# Tuning a minibinder against mannitol-specific phosphotransferase enzyme IIA

The binder covers a patch of the mannitol-specific phosphotransferase enzyme IIA component from Anaerostipes where a helix runs beside a stretch of loops. Leucine, methionine and phenylalanine side chains make much of this surface hydrophobic, and histidines and charged residues lie alongside them.

Target sequence: MMQKDKSRKPVLIKENIVLDCKAVTPEEAIIHAGELLLRSGYIKSGYISGMLSRDENFSVYLGNMLAIAHGEKGVRDQILGTGMSVLICPDGIDWHGNLVKIVMGLAAIGDEHMELLMHCANIFSDRERVERLVRCRDRERVYRMFGGI

Starting binder, 93 residues in a three-helix fold: SRERIIEALREMVENAERNVRRLERKARRGPPGAPGAETERDISRVKFLINSALQVAYYYPGPAEEVNRALERLMRKVEEIERAYRAIVAARR

Structure prediction before any mutation:
């Protein structure tokens, strides 16, 4: 993603993009985002409980209808590779009093975690880009919004 | 790398501070002729930047209390501006 090394495993694969997620709670959305990472081989199952604990301890809501769910430090051994999942939730989720329509799952090795957070922050600090993402109905277009990671 | 985390967090905090100061200057001049979508986007952007920095601070290798307090102070400033903005918008109705 931040590095342009085309030989490494992709951070975001199209199979990890859900265009119409029906989760109604933060827990449901976090579990769904984590299950995508699990099925695609980026994490072991223990990471998902760490993602839930992380949001419980300090909300992963960033603003602009966006949450980026990542695991607490204690589950780093559950990460197999740097990967991301994206859930578009058009109906919206009450995320501890905030409206969320985009939920991203994030697992990363070493410094890549911070680099991905900064990358997403740079893109989605503009609320209009989040609104465009919410309306996307094409996985390829969603993928391209992340700059080909 | 702990050096990259420290450097990145410093950069994020400085960026948030610059944006908060810009927002504060706009607020002190009084409402521009029609603060609307631009003002809401500015507030939303600054909140997003602060929250993003708080997420990175979770991985900060040193004592995080001072960093967290600085970011929380910035958020309170933004929230004060937001409340004043919303009051202006509500009064126009």
């Amino acid at each position: 993603m931040m590095q342009k090394d085309k030989s490494r495993k992709p951070v975001l694969i199209k199979e990890n993009i859900v265009l119409d997620c029906k989760a109604v709670t933060p827990e449901e959305a976090i579990i769904h985002a984590g299950e995508l990472l699990l099925r695609s081989g980026y994490i072991k199952s223990g990471y998902i409980s760490g993602m839930l604990s992380r949001d419980e301890n300090f909300s992963v809501y960033l603003g602009n209808m966006l949450a980026i769910a990542h695991g607490e430090k204690g589950v780093r051994d559950q990460i197999l590779g740097t990967g991301m999942s994206v859930l578009i939730c058009p109906d919206g989720i009450d995320w501890h009093g905030n409206l969320v329509k985009i939920v991203m799952g994030l697992a990363a090795i070493g410094d890549e975690h911070m680099e991905l957070l900064m990358h997403c922050a740079n893109i989605f600090s503009d609320r209009e880009r989040v609104e465009r993402l919410v309306r996307c109905r094409d996985r390829e277009r969603v993928y391209r919004m992340f700059g080909g990671i | 790398s702990r050096e990259r985390i420290i450097e990145a967090l410093r950069e994020m905090v400085e960026n948030a501070e610059r944006n908060v100061r810009r927002l504060e200057r706009k607020a002190r001049r009084g409402p521009p002729g029609a603060p609307g979508a631009e003002t809401e986007r500015d507030i939303s952007r600054v909140k997003f930047l602060i929250n993003s920095a708080l997420q990175v601070a979770y991985y900060y290798p040193g004592p995080a209390e001072e960093v967290n307090r600085a970011l929380e102070r910035l958020m309170r400033k933004v929230e004060e501006i937001e409340r004043a903005y919303r009051a202006i918008v509500a009064a126009r109705r």

Nothing here is measured: the structures are predictions, and each effect on binding reflects how a computational model rates the interface.

In the starting design, helix 2 of the binder sets F48 among target residues including L62, L66, A121 and F124. Further along, binder N51 and Q55 form hydrogen bonds to the target's loop backbone, and binder Y58 and Y59 lie near target K73. Helix 1 covers target M114 and M118, and its R4 pairs with target D111 and E115. Each step mutates the running best, initially this design, and is compared with it.

## Step 1: M12T/N51V

M12T/N51V is about as good a predicted binder as the starting design, which remains the running best. Binder M12 rests against target M118, and the shorter threonine loses that contact. On helix 2, valine still touches target L62 but cannot make the asparagine's hydrogen bond to its backbone. Nearby, binder Y58 gains a hydrogen bond to target E72, and binder Q55 loses one to target H70. Neither original side chain appears essential.

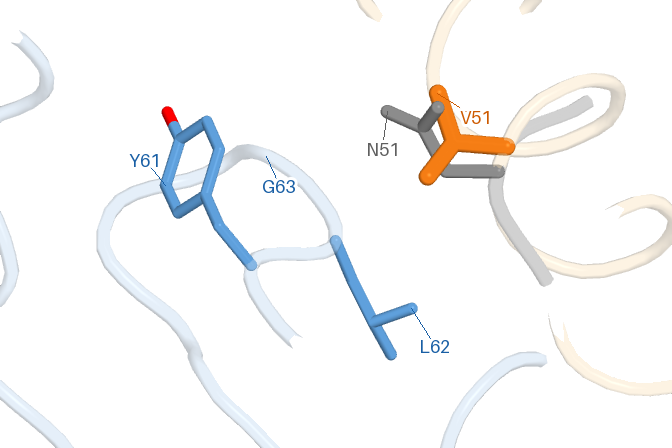
Binder N51V beside target Y61, L62 and G63, with the old side chain in gray, the new one in orange and target residues in blue. In every panel, a dashed line is a polar contact in that particular model; the text follows the consensus of the predictions, so the two can differ.

## Step 2: N51F/Q55F

N51F/Q55F makes a far poorer predicted binder and is dropped. The original amides on helix 2 form hydrogen bonds with target R54, H70 and the backbone of S59 and L62. The rings replace these with nonpolar contacts, F51 reaching target I68 and L117, and F55 reaching target L106, A108 and H113. The binder shifts, and its F48 loses touch with target G63, N64 and S125. The added bulk probably cannot fit without disturbing the helix's seating.

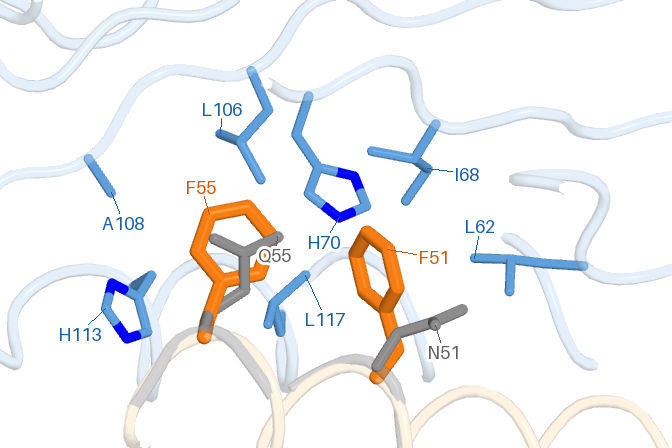
N51F/Q55F, with the old binder laid onto the new pose, among target L62, I68, H70, L106, A108, H113 and L117.

## Step 3: E40R/N51E

With E40R/N51E, predicted binding is essentially unchanged, so the starting design stays. Binder position 40 on helix 2 has no stable contact with either charge. Glutamate at 51 stays against target L62 but gives up the backbone hydrogen bond, as valine does in step 1. This again suggests that the bond is dispensable.

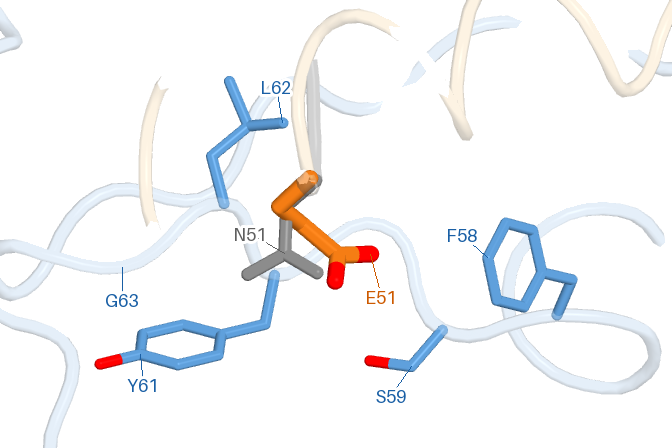
Binder N51E next to target F58, S59, Y61, L62 and G63.

## Step 4: S1K/S52Y

The S1K/S52Y variant is a much poorer predicted binder and is not kept. At the binder's N terminus, a backbone hydrogen bond to target D111 disappears. On helix 2, S52 only grazes target L62 and A121, whereas tyrosine presses against target L117, M118 and A121. A large ring may crowd a spot where the two proteins approach closely, although its effect cannot be separated from that of S1K.

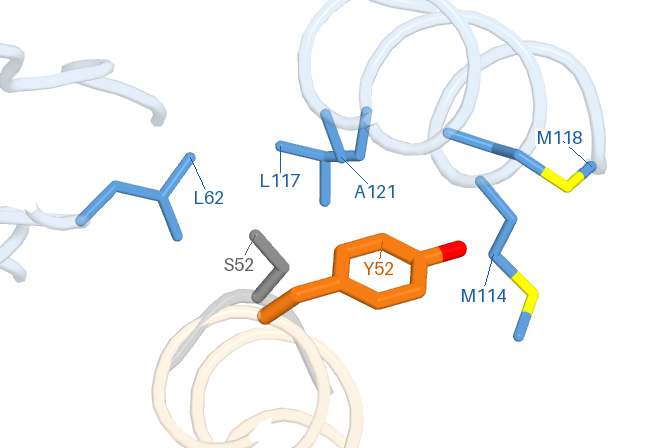
Binder S52Y with target L62, M114, L117, M118 and A121.

## Step 5: S1D/Q55M

S1D/Q55M yields a poorer predicted binder, and the starting design holds its place. Binder D1 touches target D111 without the earlier hydrogen bond, bringing two acids together. Methionine at 55 lies against target V60, L62, H70 and L117, but cannot reproduce the glutamine's hydrogen bonds to target R54, S59 and H70. Charge repulsion, the lost polar bonds or both could account for the result.

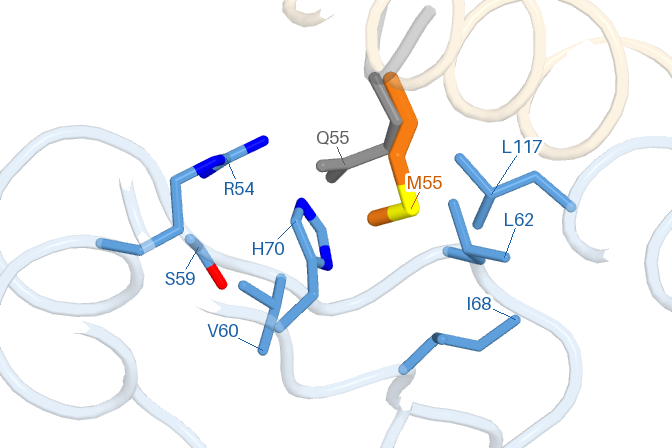
Binder Q55M surrounded by target R54, S59, V60, L62, I68, H70 and L117.

## Step 6: R4E/E11L/Y59F

R4E/E11L/Y59F is also a poorer predicted binder and is discarded. Binder R4 forms salt bridges with target D111 and E115, and glutamate removes them while placing a negative charge near D111. Leucine at 11 loses a marginal contact with target M118. Phenylalanine at 59 stays on target H70 and H113 and trades target K73 for L117. The charge reversal is the likeliest cause, but it is not tested alone.

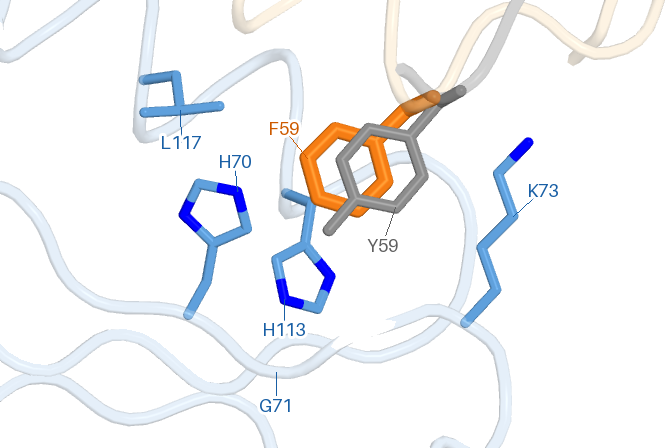
Binder Y59F near target H70, G71, K73, H113 and L117.

## Step 7: R76A/R92Q

R76A/R92Q leaves predicted binding about where it is, and the running best does not change. Both arginines belong to binder helix 3, and neither position engages the target before or after mutation. Their positive charges seem to matter little to the interface.

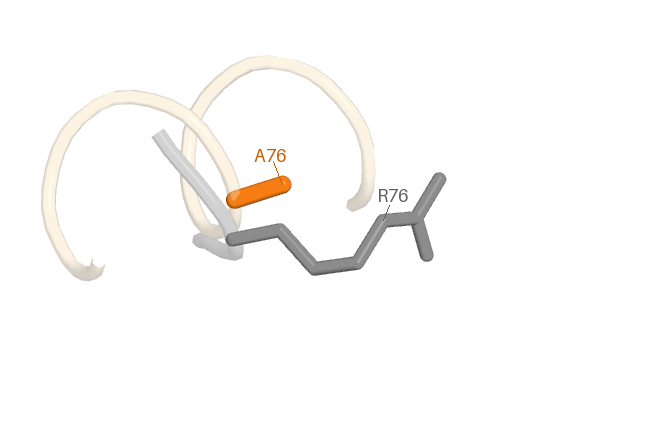
Binder R76A, with no target residue close enough to draw.

## Step 8: F48L/Q55R

Introducing F48L/Q55R gives a far poorer predicted binder, which is set aside. The binder can no longer be placed reliably on the target, so there are no new contacts to interpret. Leucine plausibly underfills the site that binder F48 occupies between target L62 and F124. Arginine is longer than glutamine and could bring a positive charge close to target R54. Either mutation may be responsible.

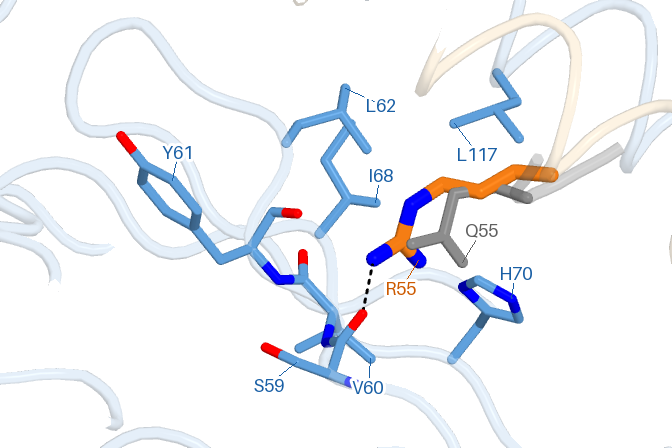
Binder Q55R with target S59, V60, Y61, L62, I68, H70 and L117.

## Step 9: A8G/E40D/S44T

As a predicted binder, A8G/E40D/S44T is on a par with the starting design and is not carried forward. Binder A8 sits on target M114 and M118, while glycine only brushes M118. Position 40 remains out of contact, and threonine at 44 skims target N64 and R127 as serine does. Binder R2 gains a salt bridge to target D111, which may help offset losses such as the contact between binder F48 and target L66.

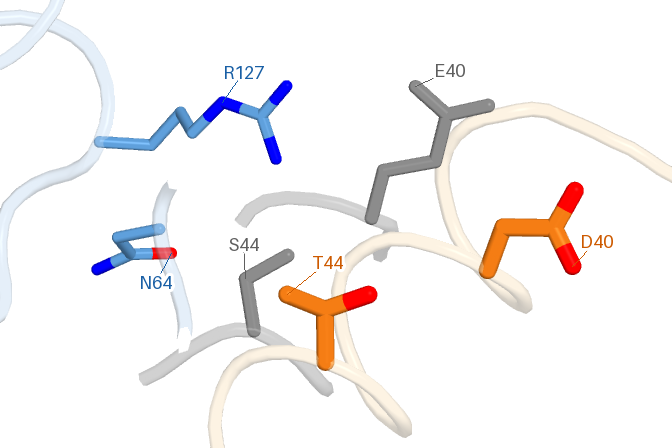
Binder E40D/S44T, shown with target N64 and R127.

## Step 10: L54A/P61G/E80R

L54A/P61G/E80R is a better predicted binder and becomes the running best. Alanine at 54 gives up most of the leucine's contact with target F58. Neither binder position 61, in the loop after helix 2, nor position 80, on helix 3, holds a contact before or after.

The gains appear elsewhere: binder Y60 meets target H113 and hydrogen-bonds to the backbone of target G110, and binder L49 reaches target S125. Contacts with target K73 are lost, as is the bond from binder Q55 to target H70. Replacing rigid proline with glycine may let the neighboring Y60 settle, but no variant isolates this.

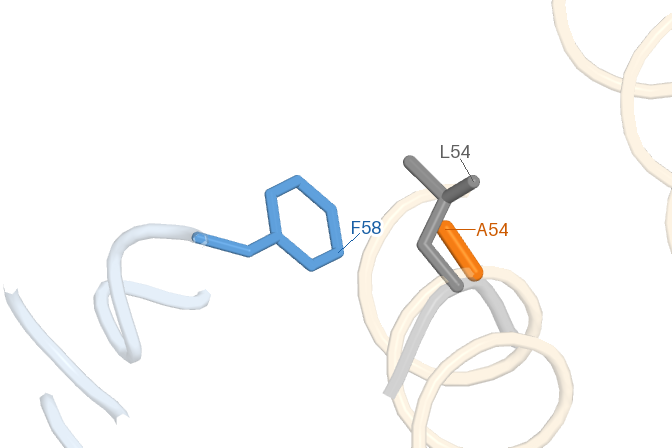
Binder L54A opposite target F58.

## Step 11: E40D/S44D

Adding E40D/S44D makes no clear difference to predicted binding, so the step 10 design stays. Binder D40 has no lasting partner, while D44 turns a glancing contact into a salt bridge with target R127. Meanwhile binder R45 and L49 come away from target S125. These changes may cancel, or a salt bridge at the rim, where water competes for the charges, may simply be worth little.

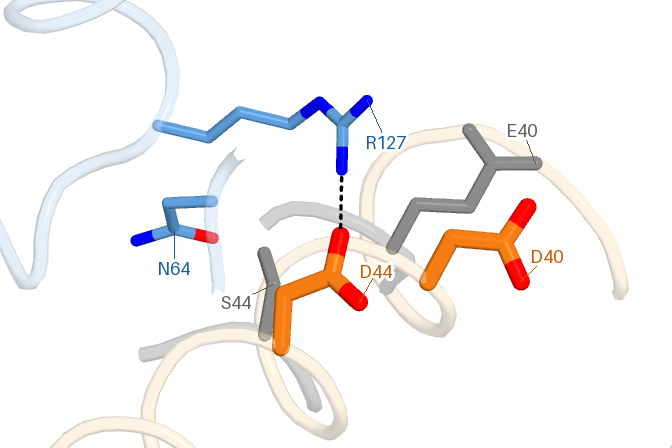
Binder E40D/S44D, shown with target N64 and R127.

## Step 12: A54V/K77R

A54V/K77R produces a better predicted binder, and both mutations are carried forward. Valine restores close contact with target F58, and binder I5 picks up a contact with target D111. Position 77 on helix 3 stays clear of the target. A compact hydrophobic side chain against the aromatic ring is a reasonable explanation, though K77R may contribute indirectly.

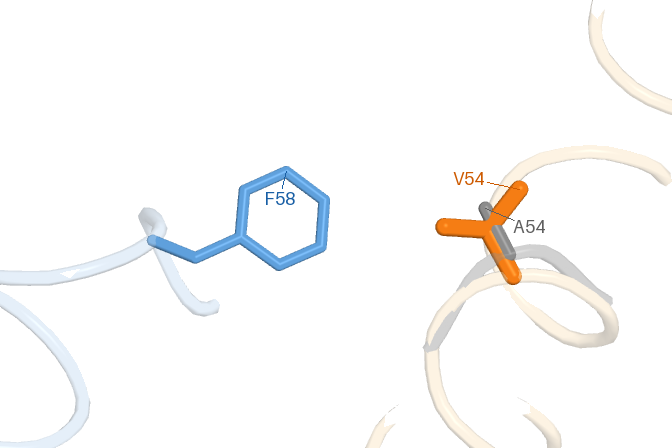
Binder A54V opposite target F58.

## Step 13: V20L/N68D

With V20L/N68D, the design is a better predicted binder than that of step 12 and takes over as the running best. Binder position 20 is on helix 1 and position 68 on helix 3, and neither has a stable target contact in either form. The contacts do not explain this gain.

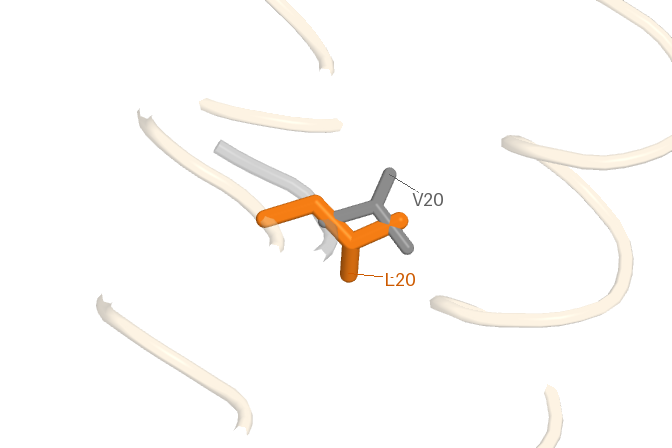
Binder V20L, with no target residue near enough to show.

## Step 14: E7R/A57Q

E7R/A57Q is neither a clearly better nor a clearly poorer predicted binder, and it is not adopted. Binder positions 7 on helix 1 and 57 on helix 2 adjoin interface residues, but neither the old nor the new side chains engage the target. Binder Y59 gains a hydrogen bond to target R76 with no evident benefit.

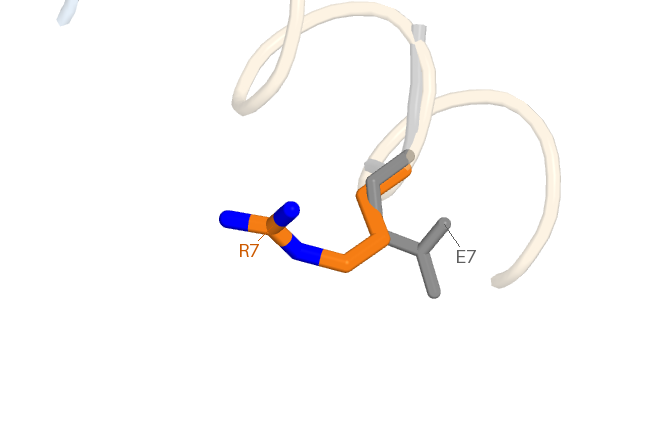
Binder E7R, with no target residue within drawing range.

## Step 15: K26R/I88A

Predicted binding stays roughly level with K26R/I88A, and the running best is retained. The first mutation preserves a positive charge on binder helix 1, and the second trims a hydrophobic side chain on helix 3. Both sites lie outside the interface before and after, consistent with the lack of effect.

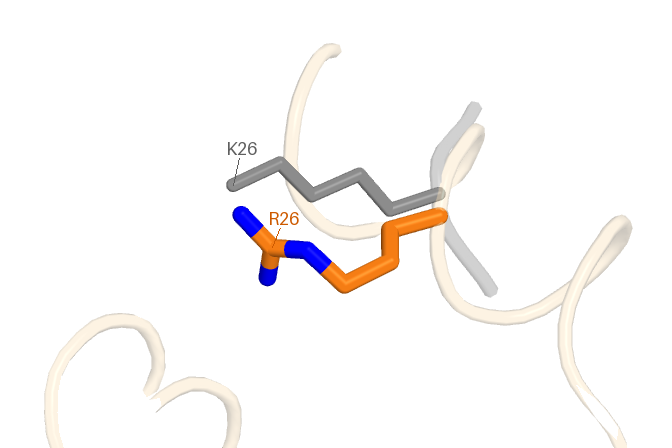
Binder K26R, with no target residue close enough to appear.

## The resulting design: V20L/L54V/P61G/N68D/K77R/E80R

The best design overall comes from step 13 and includes the mutations kept in steps 10 and 12. It is a far better predicted binder than the start, and its interface is modelled with confidence.

Final binder: SRERIIEALREMVENAERNLRRLERKARRGPPGAPGAETERDISRVKFLINSAVQVAYYYGGPAEEVDRALERLMRRVERIERAYRAIVAARR

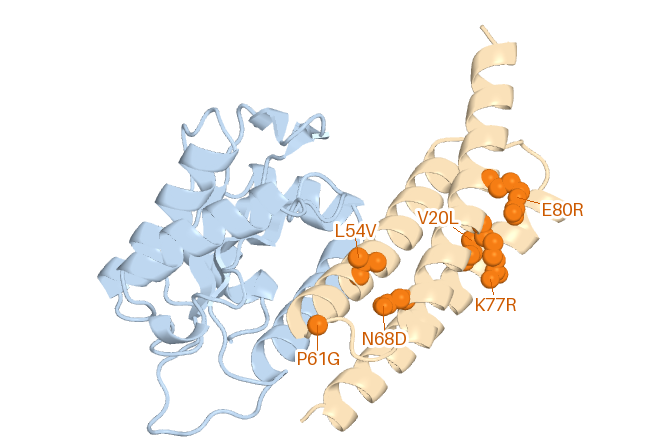
The whole final complex, with the target in pale blue, the binder in pale orange and side chains that differ from the start as orange spheres.

## What this target wants from a binder

The predictions favor an interface carried by binder helix 2, with an aromatic F48 among target L62, L66, A121 and F124, and a polar Q55 bonding to target R54 and the backbone of target S59. Every variant that replaces Q55 is a poorer predicted binder, although each carries another mutation too. Valine at binder 54 suits target F58, and binder V56 covers target M114 and L117. Binder Y58, Y59 and Y60 spread over target R54, F58, H70, H113 and M114, with glycine following them in the favored design.

On helix 1, the predictions favor a positive residue at 4 facing target D111 and E115, and the best design retains nonpolar I5, A8 and M12 over target M114 and M118. Binder positions 8 and 12 tolerate smaller residues, position 51 accepts asparagine, valine or glutamate, and positions 40 and 44 are permissive. Sites away from the target deserve attention as well, since only position 54 among those changed in the final design touches it.

On the evidence of combined mutations, the predictions argue against large rings at binder 51, 52 and 55, acids at binder 1 and 4 near target D111, and shrinking F48 while placing arginine at 55.